# Changing a nanobody against a Vibrio YqcC-like protein

The site on this YqcC-like domain-containing protein from Vibrio posed a mixed chemical problem. Its helices offered aromatic and aliphatic side chains to bury, but among them lay an arginine, serines and loop backbone, polar groups that need partners when they lose contact with water.

Target: MSRTLQLHCVLQQLEAELRRCQLWQSQPPSAQALSSQEPFAIDTLAPHEWLQWVFMPRMLALIEAEAPLPRGFALTPYFEEVWKDTPSHQPLLVLVMDIDRVCA

Starting nanobody: EVQLVESGGGLVQPGGSLRLSCAASGFIFVISLMSWVRQAPGKGLEWIGTILPQGYTEYNPSLKSLVTISRDNSKNTLYLQMNSLRAEDTATYYCAANAFSGGSIFFGSEEYWGQGTTVTVSS

Here is the predicted structure of the unmutated complex.
């Protein structure tokens, strides 16, 4: 299975898990919040908002355009820290780790 | 190199319509937030709206009924449709991008601006 297909599959699972955890939002954050120049938009977005509105749309747009996927990034350190005291988010962290592996 | 080139400006009569275009290159257009901003003579910058990669669009509430922003990812082009133009819509209209052009997608985007295209609404 290609890296692109593997990533698309993990992103579908991530959406499903965000919905199961009641973290999936129906309305986007403001354009100002989405224009943050800070890593992970840490100044304007919650971690799950960054996944839903920044990371996933960017990856899906690259997949749809058949553009090169970014490689060698690490989401896990950030999400491990912000969810360290939130056991209900552990399935999300597993999917974040899977993304890092697929894009290694 | 990043380039944003606006076009479609000119003279238009009150009540008229105009469509502006912004041709983009040198960055990954499909993942970028794209915006229109205008500056009337002697005034500050006024944000018109921003369109997300998937097509969600946020508008300045004061302009929402007068404008439509769209994008064509296959042509790397951003559009601004303006209707029912008034003299106060006379301005230079700028295309702007919050773009990812290199490095990690987890660092903040960089902001780029076009040279602008001038719209004059006059009898």

All structures and binding outcomes here were predictions from modelled interfaces, not measurements. Numbering is sequential along each chain and follows no antibody scheme. Each step changed the parent sequence, meaning the best design up to that point.

1. T50S/L52P/F106Y sharply lowered predicted affinity. In the binder's CDR2, Thr50 and Leu52 had rested on target Ala31 and Leu34, while CDR3 Phe106 lay among target Trp50, Phe55, Phe73 and Leu75. A hydroxyl may have been unwelcome in that hydrophobic cluster, but the variant could not be placed reliably, and no single change could be blamed.

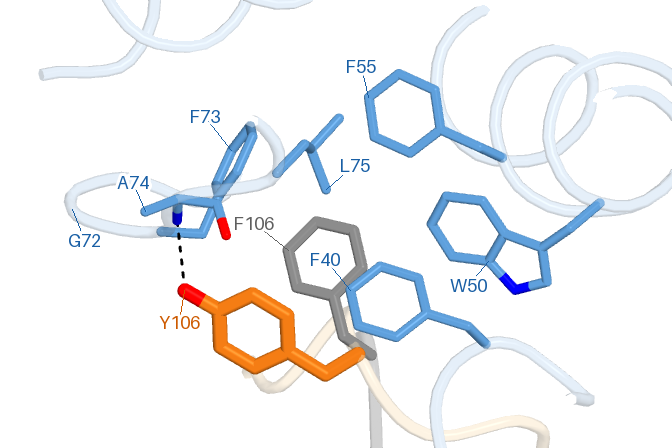
F106Y near target Trp50, Phe55, Phe73 and Leu75, with the old side chain gray, the new one orange and target residues blue. Each close-up shows one of several predicted models, with close polar atoms joined by dashes; only those that persist from model to model count as bonds in the text.

2. With Y56N, the binder was expected to bind less strongly. CDR2 Tyr56 had leaned on target Trp53, and the asparagine variant gave no dependable model. A small amide presumably could not replace the ring's broad surface.

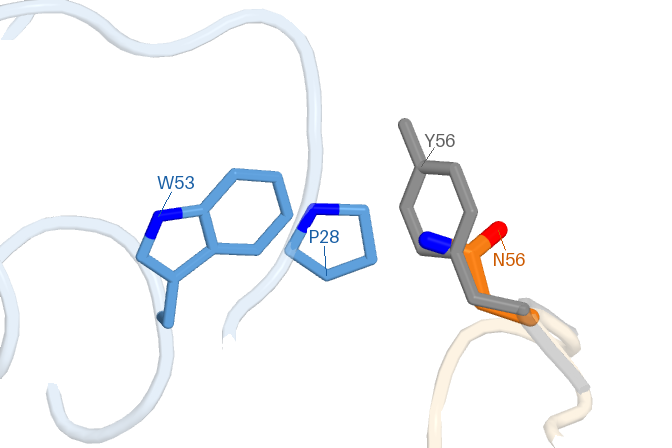
Y56N beside target Pro28 and Trp53.

3. L33E greatly impaired predicted binding. CDR1 Leu33 had met target Leu34, and after the change the binder's placement was uncertain. The likely cost was putting a charge against a hydrocarbon side chain.

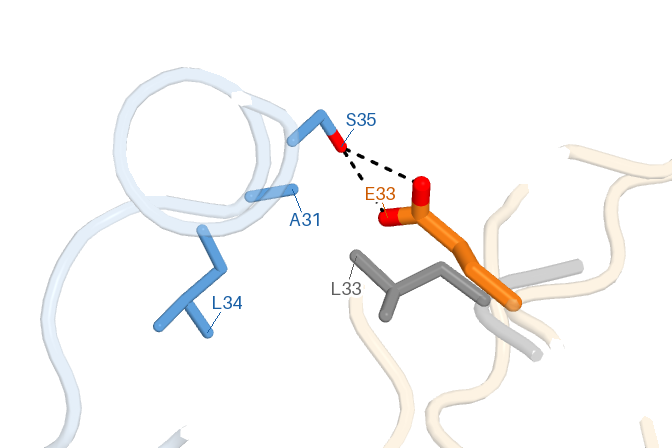
L33E with target Ala31, Leu34 and Ser35.

4. P53I raised computed affinity substantially and was carried forward. CDR2 Pro53 had made no lasting contact, whereas isoleucine reached target Pro57 and Arg58, and binder Leu52 picked up target Pro28. The branched side chain probably covered nonpolar surface that proline had left open.

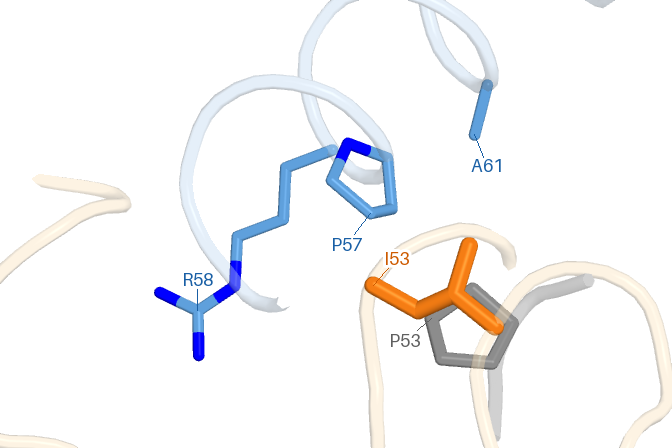
P53I near target Pro57, Arg58 and Ala61.

5. Given F100P/S101D/F107G, the binder was predicted to bind more strongly, and all three CDR3 changes entered the parent sequence. Binder Pro100 still met target Arg58, position 101 remained out of steady contact, and Gly107 gave up packing against target Pro39 and Phe40. However, binder Asn98 settled against target Ser35, and binder Ser109 formed a main-chain hydrogen bond with target Ser36. Together the changes may have favored a better-fitting loop shape.

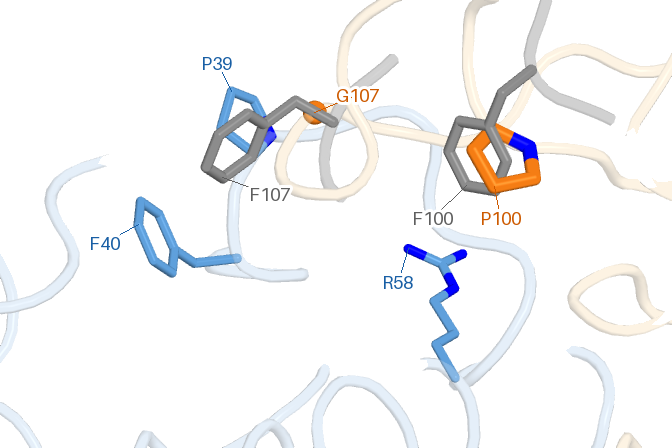
F107G and F100P with target Pro39, Phe40 and Arg58.

6. I53F severely impaired modelled binding. The ring kept target Pro57 but traded target Arg58 for Trp53, and binder Val30 lost target Ala65. The extra bulk may have shifted the binder, so hydrophobicity alone did not seem enough here.

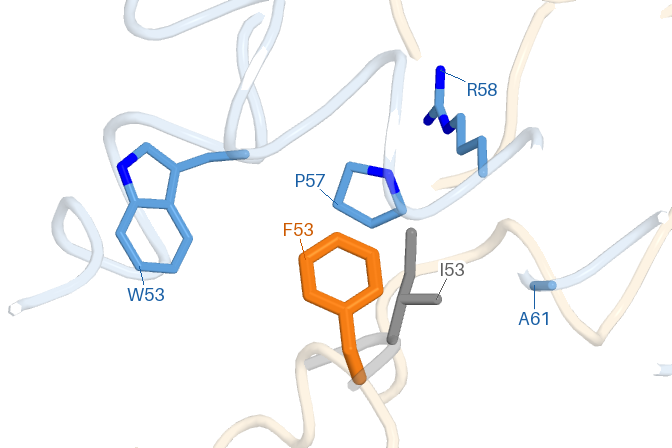
I53F among target Trp53, Pro57, Arg58 and Ala61.

7. N98E/P100Y/E111D, all in CDR3, cut predicted affinity steeply. Binder Glu98 kept a hydrogen bond to target Ser35 but lost the packing, Tyr100 added a bond to target Arg58, and Asp111 made no stable contact. Binder Leu33 lost target Leu34, and binder Ser109 lost its main-chain bond, which may have outweighed the gains.

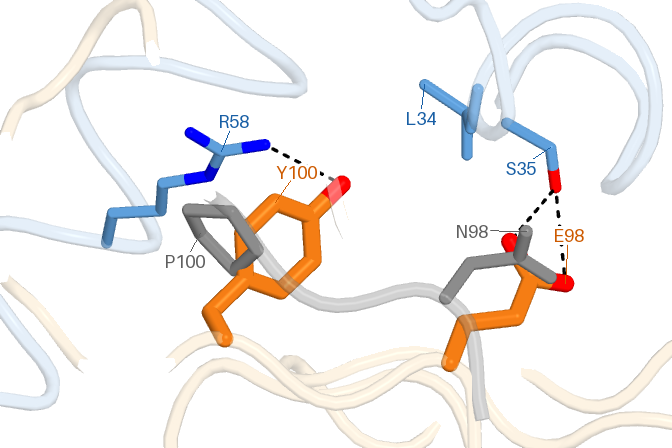
P100Y and N98E with target Leu34, Ser35 and Arg58.

8. With L33M/G108L, weaker binding was predicted. Methionine spread over target Ala31, Leu34 and Ser35, and the new CDR3 leucine met target Gln37. Yet binder Asn98 and Ser109 lost the contacts gained in step 5, suggesting that the added packing disturbed the loop.

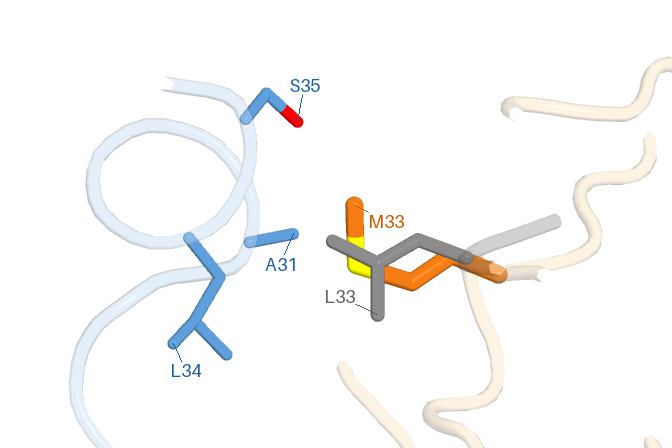
L33M beside target Ala31, Leu34 and Ser35.

9. Y56W/E58D/S109D made essentially no difference to predicted binding and was not kept. Binder Trp56 covered target Gln27, Pro28 and Trp53, and binder Asp58 preserved a hydrogen bond to the backbone of target Ala31. Binder Asp109 exchanged the main-chain bond for a salt bridge to target Arg58. Gains and losses may have cancelled.

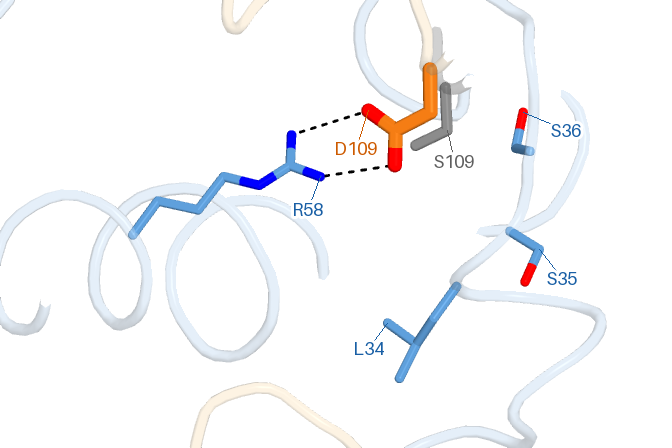
S109D with target Leu34, Ser35, Ser36 and Arg58.

10. I28M/T50Y lowered computed affinity considerably. CDR1 position 28 still only grazed target Leu62, and binder Tyr50 met target Ala31 as threonine had. Binder Glu58 lost its bond to that alanine, and binder Val30 lost target Ala65. Crowding by tyrosine was plausible, though it was not tested alone.

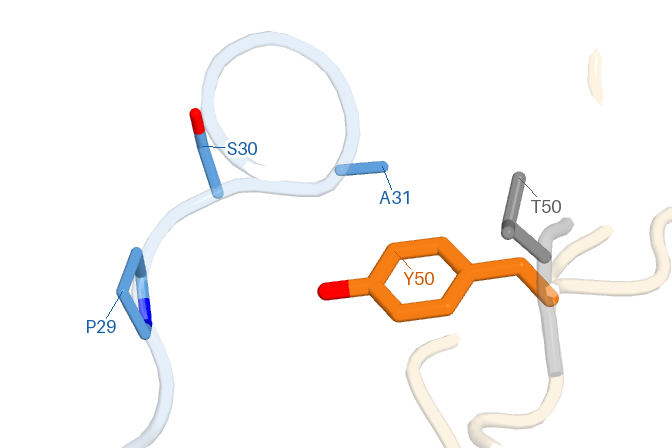
T50Y beside target Pro29, Ser30 and Ala31.

11. After Q54V/P100Q, the binder was expected to bind less tightly. CDR2 Val54 kept target Pro57 and added target Trp53, while binder Gln100 stayed against target Arg58. Binder Asn98 lost its packing on target Ser35, but binder Ser109 gained hydrogen bonds, so the contacts did not clearly explain the decline.

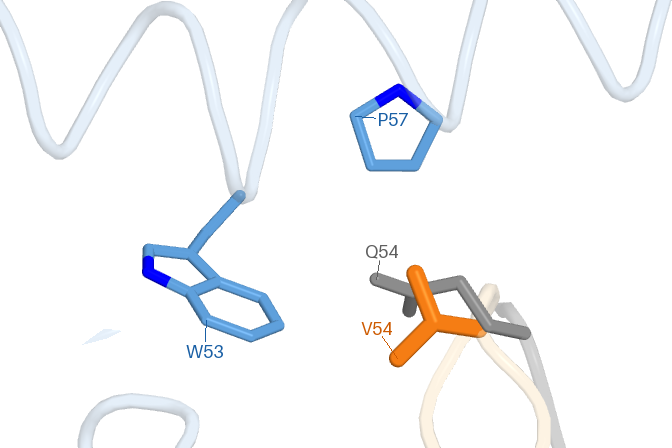
Q54V with target Trp53 and Pro57.

12. I28V left predicted binding about the same, and the parent sequence stood. Both side chains merely brushed target Leu62, so there was probably little to gain or lose.

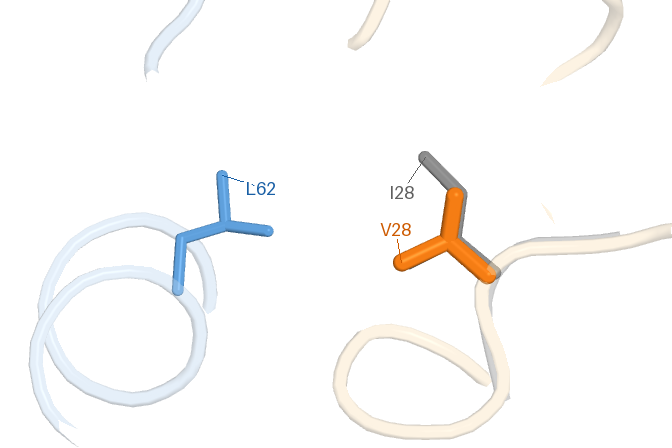
I28V near target Leu62.

13. L52Y/T57V raised predicted affinity, and both changes were carried forward. Binder Tyr52 retained leucine's contacts with target Pro28 and Leu34, added target Ala31, and hydrogen-bonded to the backbone of target Pro29 and Ala31. Tyrosine can both cover a nonpolar patch and satisfy the backbone beside it. It was the likelier contributor, since binder Val57 made no persistent contact, but this step did not separate the two.

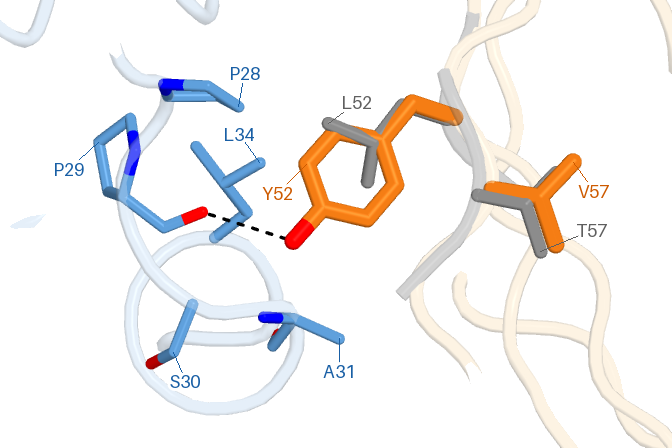
L52Y and T57V with target Pro28, Pro29, Ala31 and Leu34.

14. With Y52S/S109I, the binder was predicted to bind less strongly. Binder Ser52 scarcely reached target Leu34 and made neither of tyrosine's hydrogen bonds. Binder Ile109 touched target Gln37 but lost the bond to target Ser36. Either loss could have mattered.

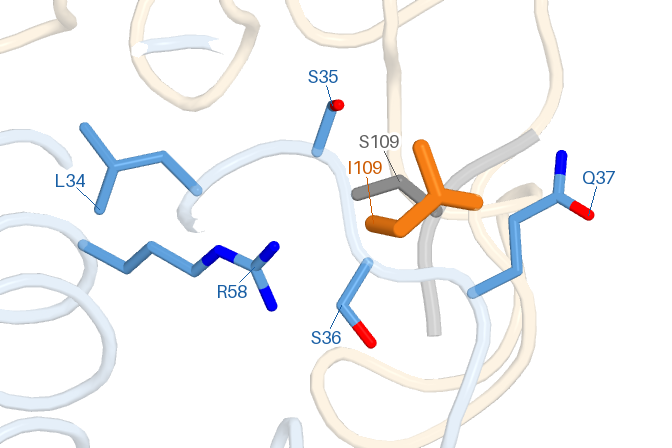
S109I near target Ser35, Ser36, Gln37 and Arg58.

15. I53P/Q54Y badly impaired computed binding. Binder Ile53 and Gln54 had both rested on target Pro57, and the variant had no trustworthy placement. Undoing step 4 probably contributed, while tyrosine's share remained unknown.

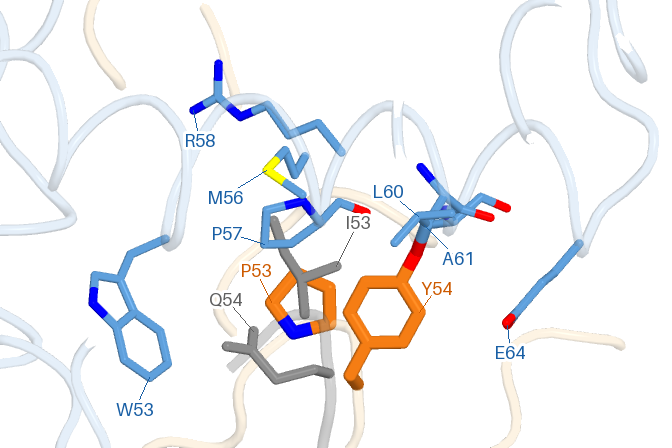
Q54Y and I53P near target Trp53, Pro57, Arg58 and Ala61.

16. L33Y/I53L/S109Y brought a large fall in predicted affinity. The replaced residues, one in each CDR, had engaged target Leu34, Pro57 and Ser36, respectively. Two added rings may have crowded the interface, but without a reliable model the cause stayed unresolved.

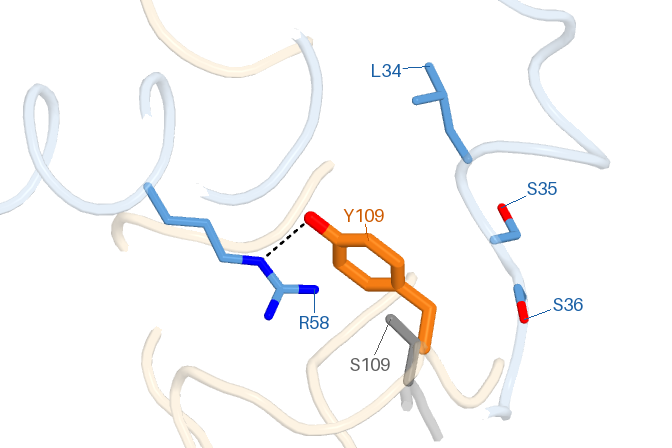
S109Y with target Leu34, Ser35, Ser36 and Arg58.

17. Carrying Y52L/Y56H/G108S, the binder was expected to bind more weakly. Binder Leu52 lacked tyrosine's bonds to the target backbone, His56 still met target Pro28, and Ser108 only skimmed target Gln37 and Pro39. Binder Asn98 and Ser109 also lost their hydrogen bonds, so polar anchoring appeared to suffer in two loops.

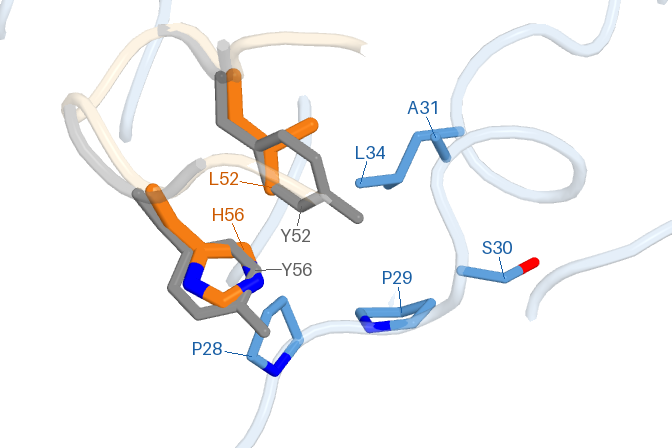
Y52L and Y56H with target Pro28, Pro29, Ala31 and Leu34.

18. Y56W/G108Y greatly impaired modelled binding. Binder Trp56 stayed on target Pro28, while binder Tyr108 met target Leu34 and hydrogen-bonded to target Arg58. Binder Asn98 and Ser109 lost their bonds to target Ser35 and Ser36. Because tryptophan had been tolerated within step 9, suspicion fell on replacing glycine, which may have let CDR3 lie close to the target.

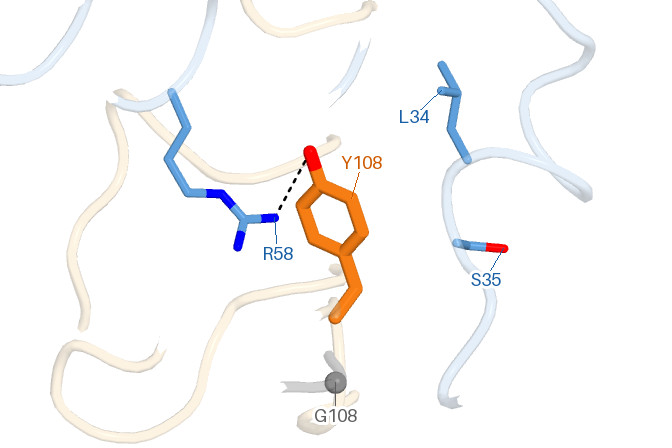
G108Y with target Leu34, Ser35 and Arg58, the old binder laid onto the new pose.

The best design came from step 13 and combined L52Y/P53I/T57V/F100P/S101D/F107G. Its interface was modelled with confidence, and it was predicted to bind far better than the starting nanobody.

Final sequence: EVQLVESGGGLVQPGGSLRLSCAASGFIFVISLMSWVRQAPGKGLEWIGTIYIQGYVEYNPSLKSLVTISRDNSKNTLYLQMNSLRAEDTATYYCAANAPDGGSIFGGSEEYWGQGTTVTVSS

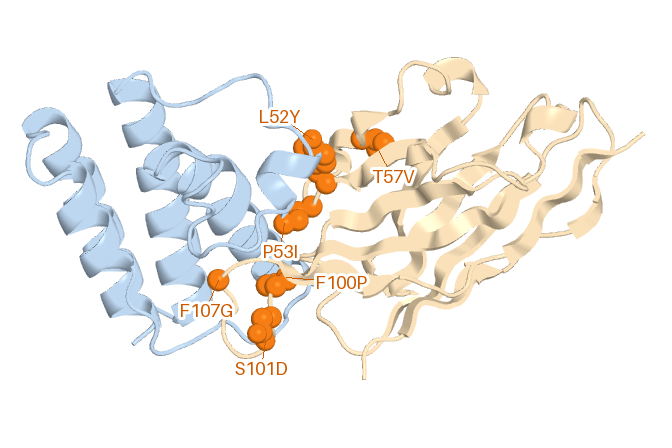
The whole final complex, with the target pale blue, the binder pale orange and side chains that differ from the start as orange spheres.

The predictions favored closely fitted hydrophobic contacts bordered by hydrogen bonds to the target backbone. In CDR2, the clearest preference was for Ile53 against target Pro57, over either proline or phenylalanine. The best design paired it with Tyr52, which offered both a ring and a hydroxyl, along with a compact Thr50, a large aromatic at 56 and an acidic residue at 58 bonded to target Ala31. In CDR1, aliphatic Val30, Ile31 and Leu33 covered the target's helices.

In CDR3, the favored design kept Phe106 in the target's aromatic cluster and the backbone of Ile105 bonded to target Arg58. Its loop, containing Pro100, Gly107 and Gly108, placed Asn98 and Ser109 against target Ser35 and Ser36. The predictions argued against a negative charge at binder position 33 and, less certainly because the changes came in groups, against bulk at 50 or 108. New side-chain contacts seldom compensated when existing hydrogen bonds to the target backbone were lost.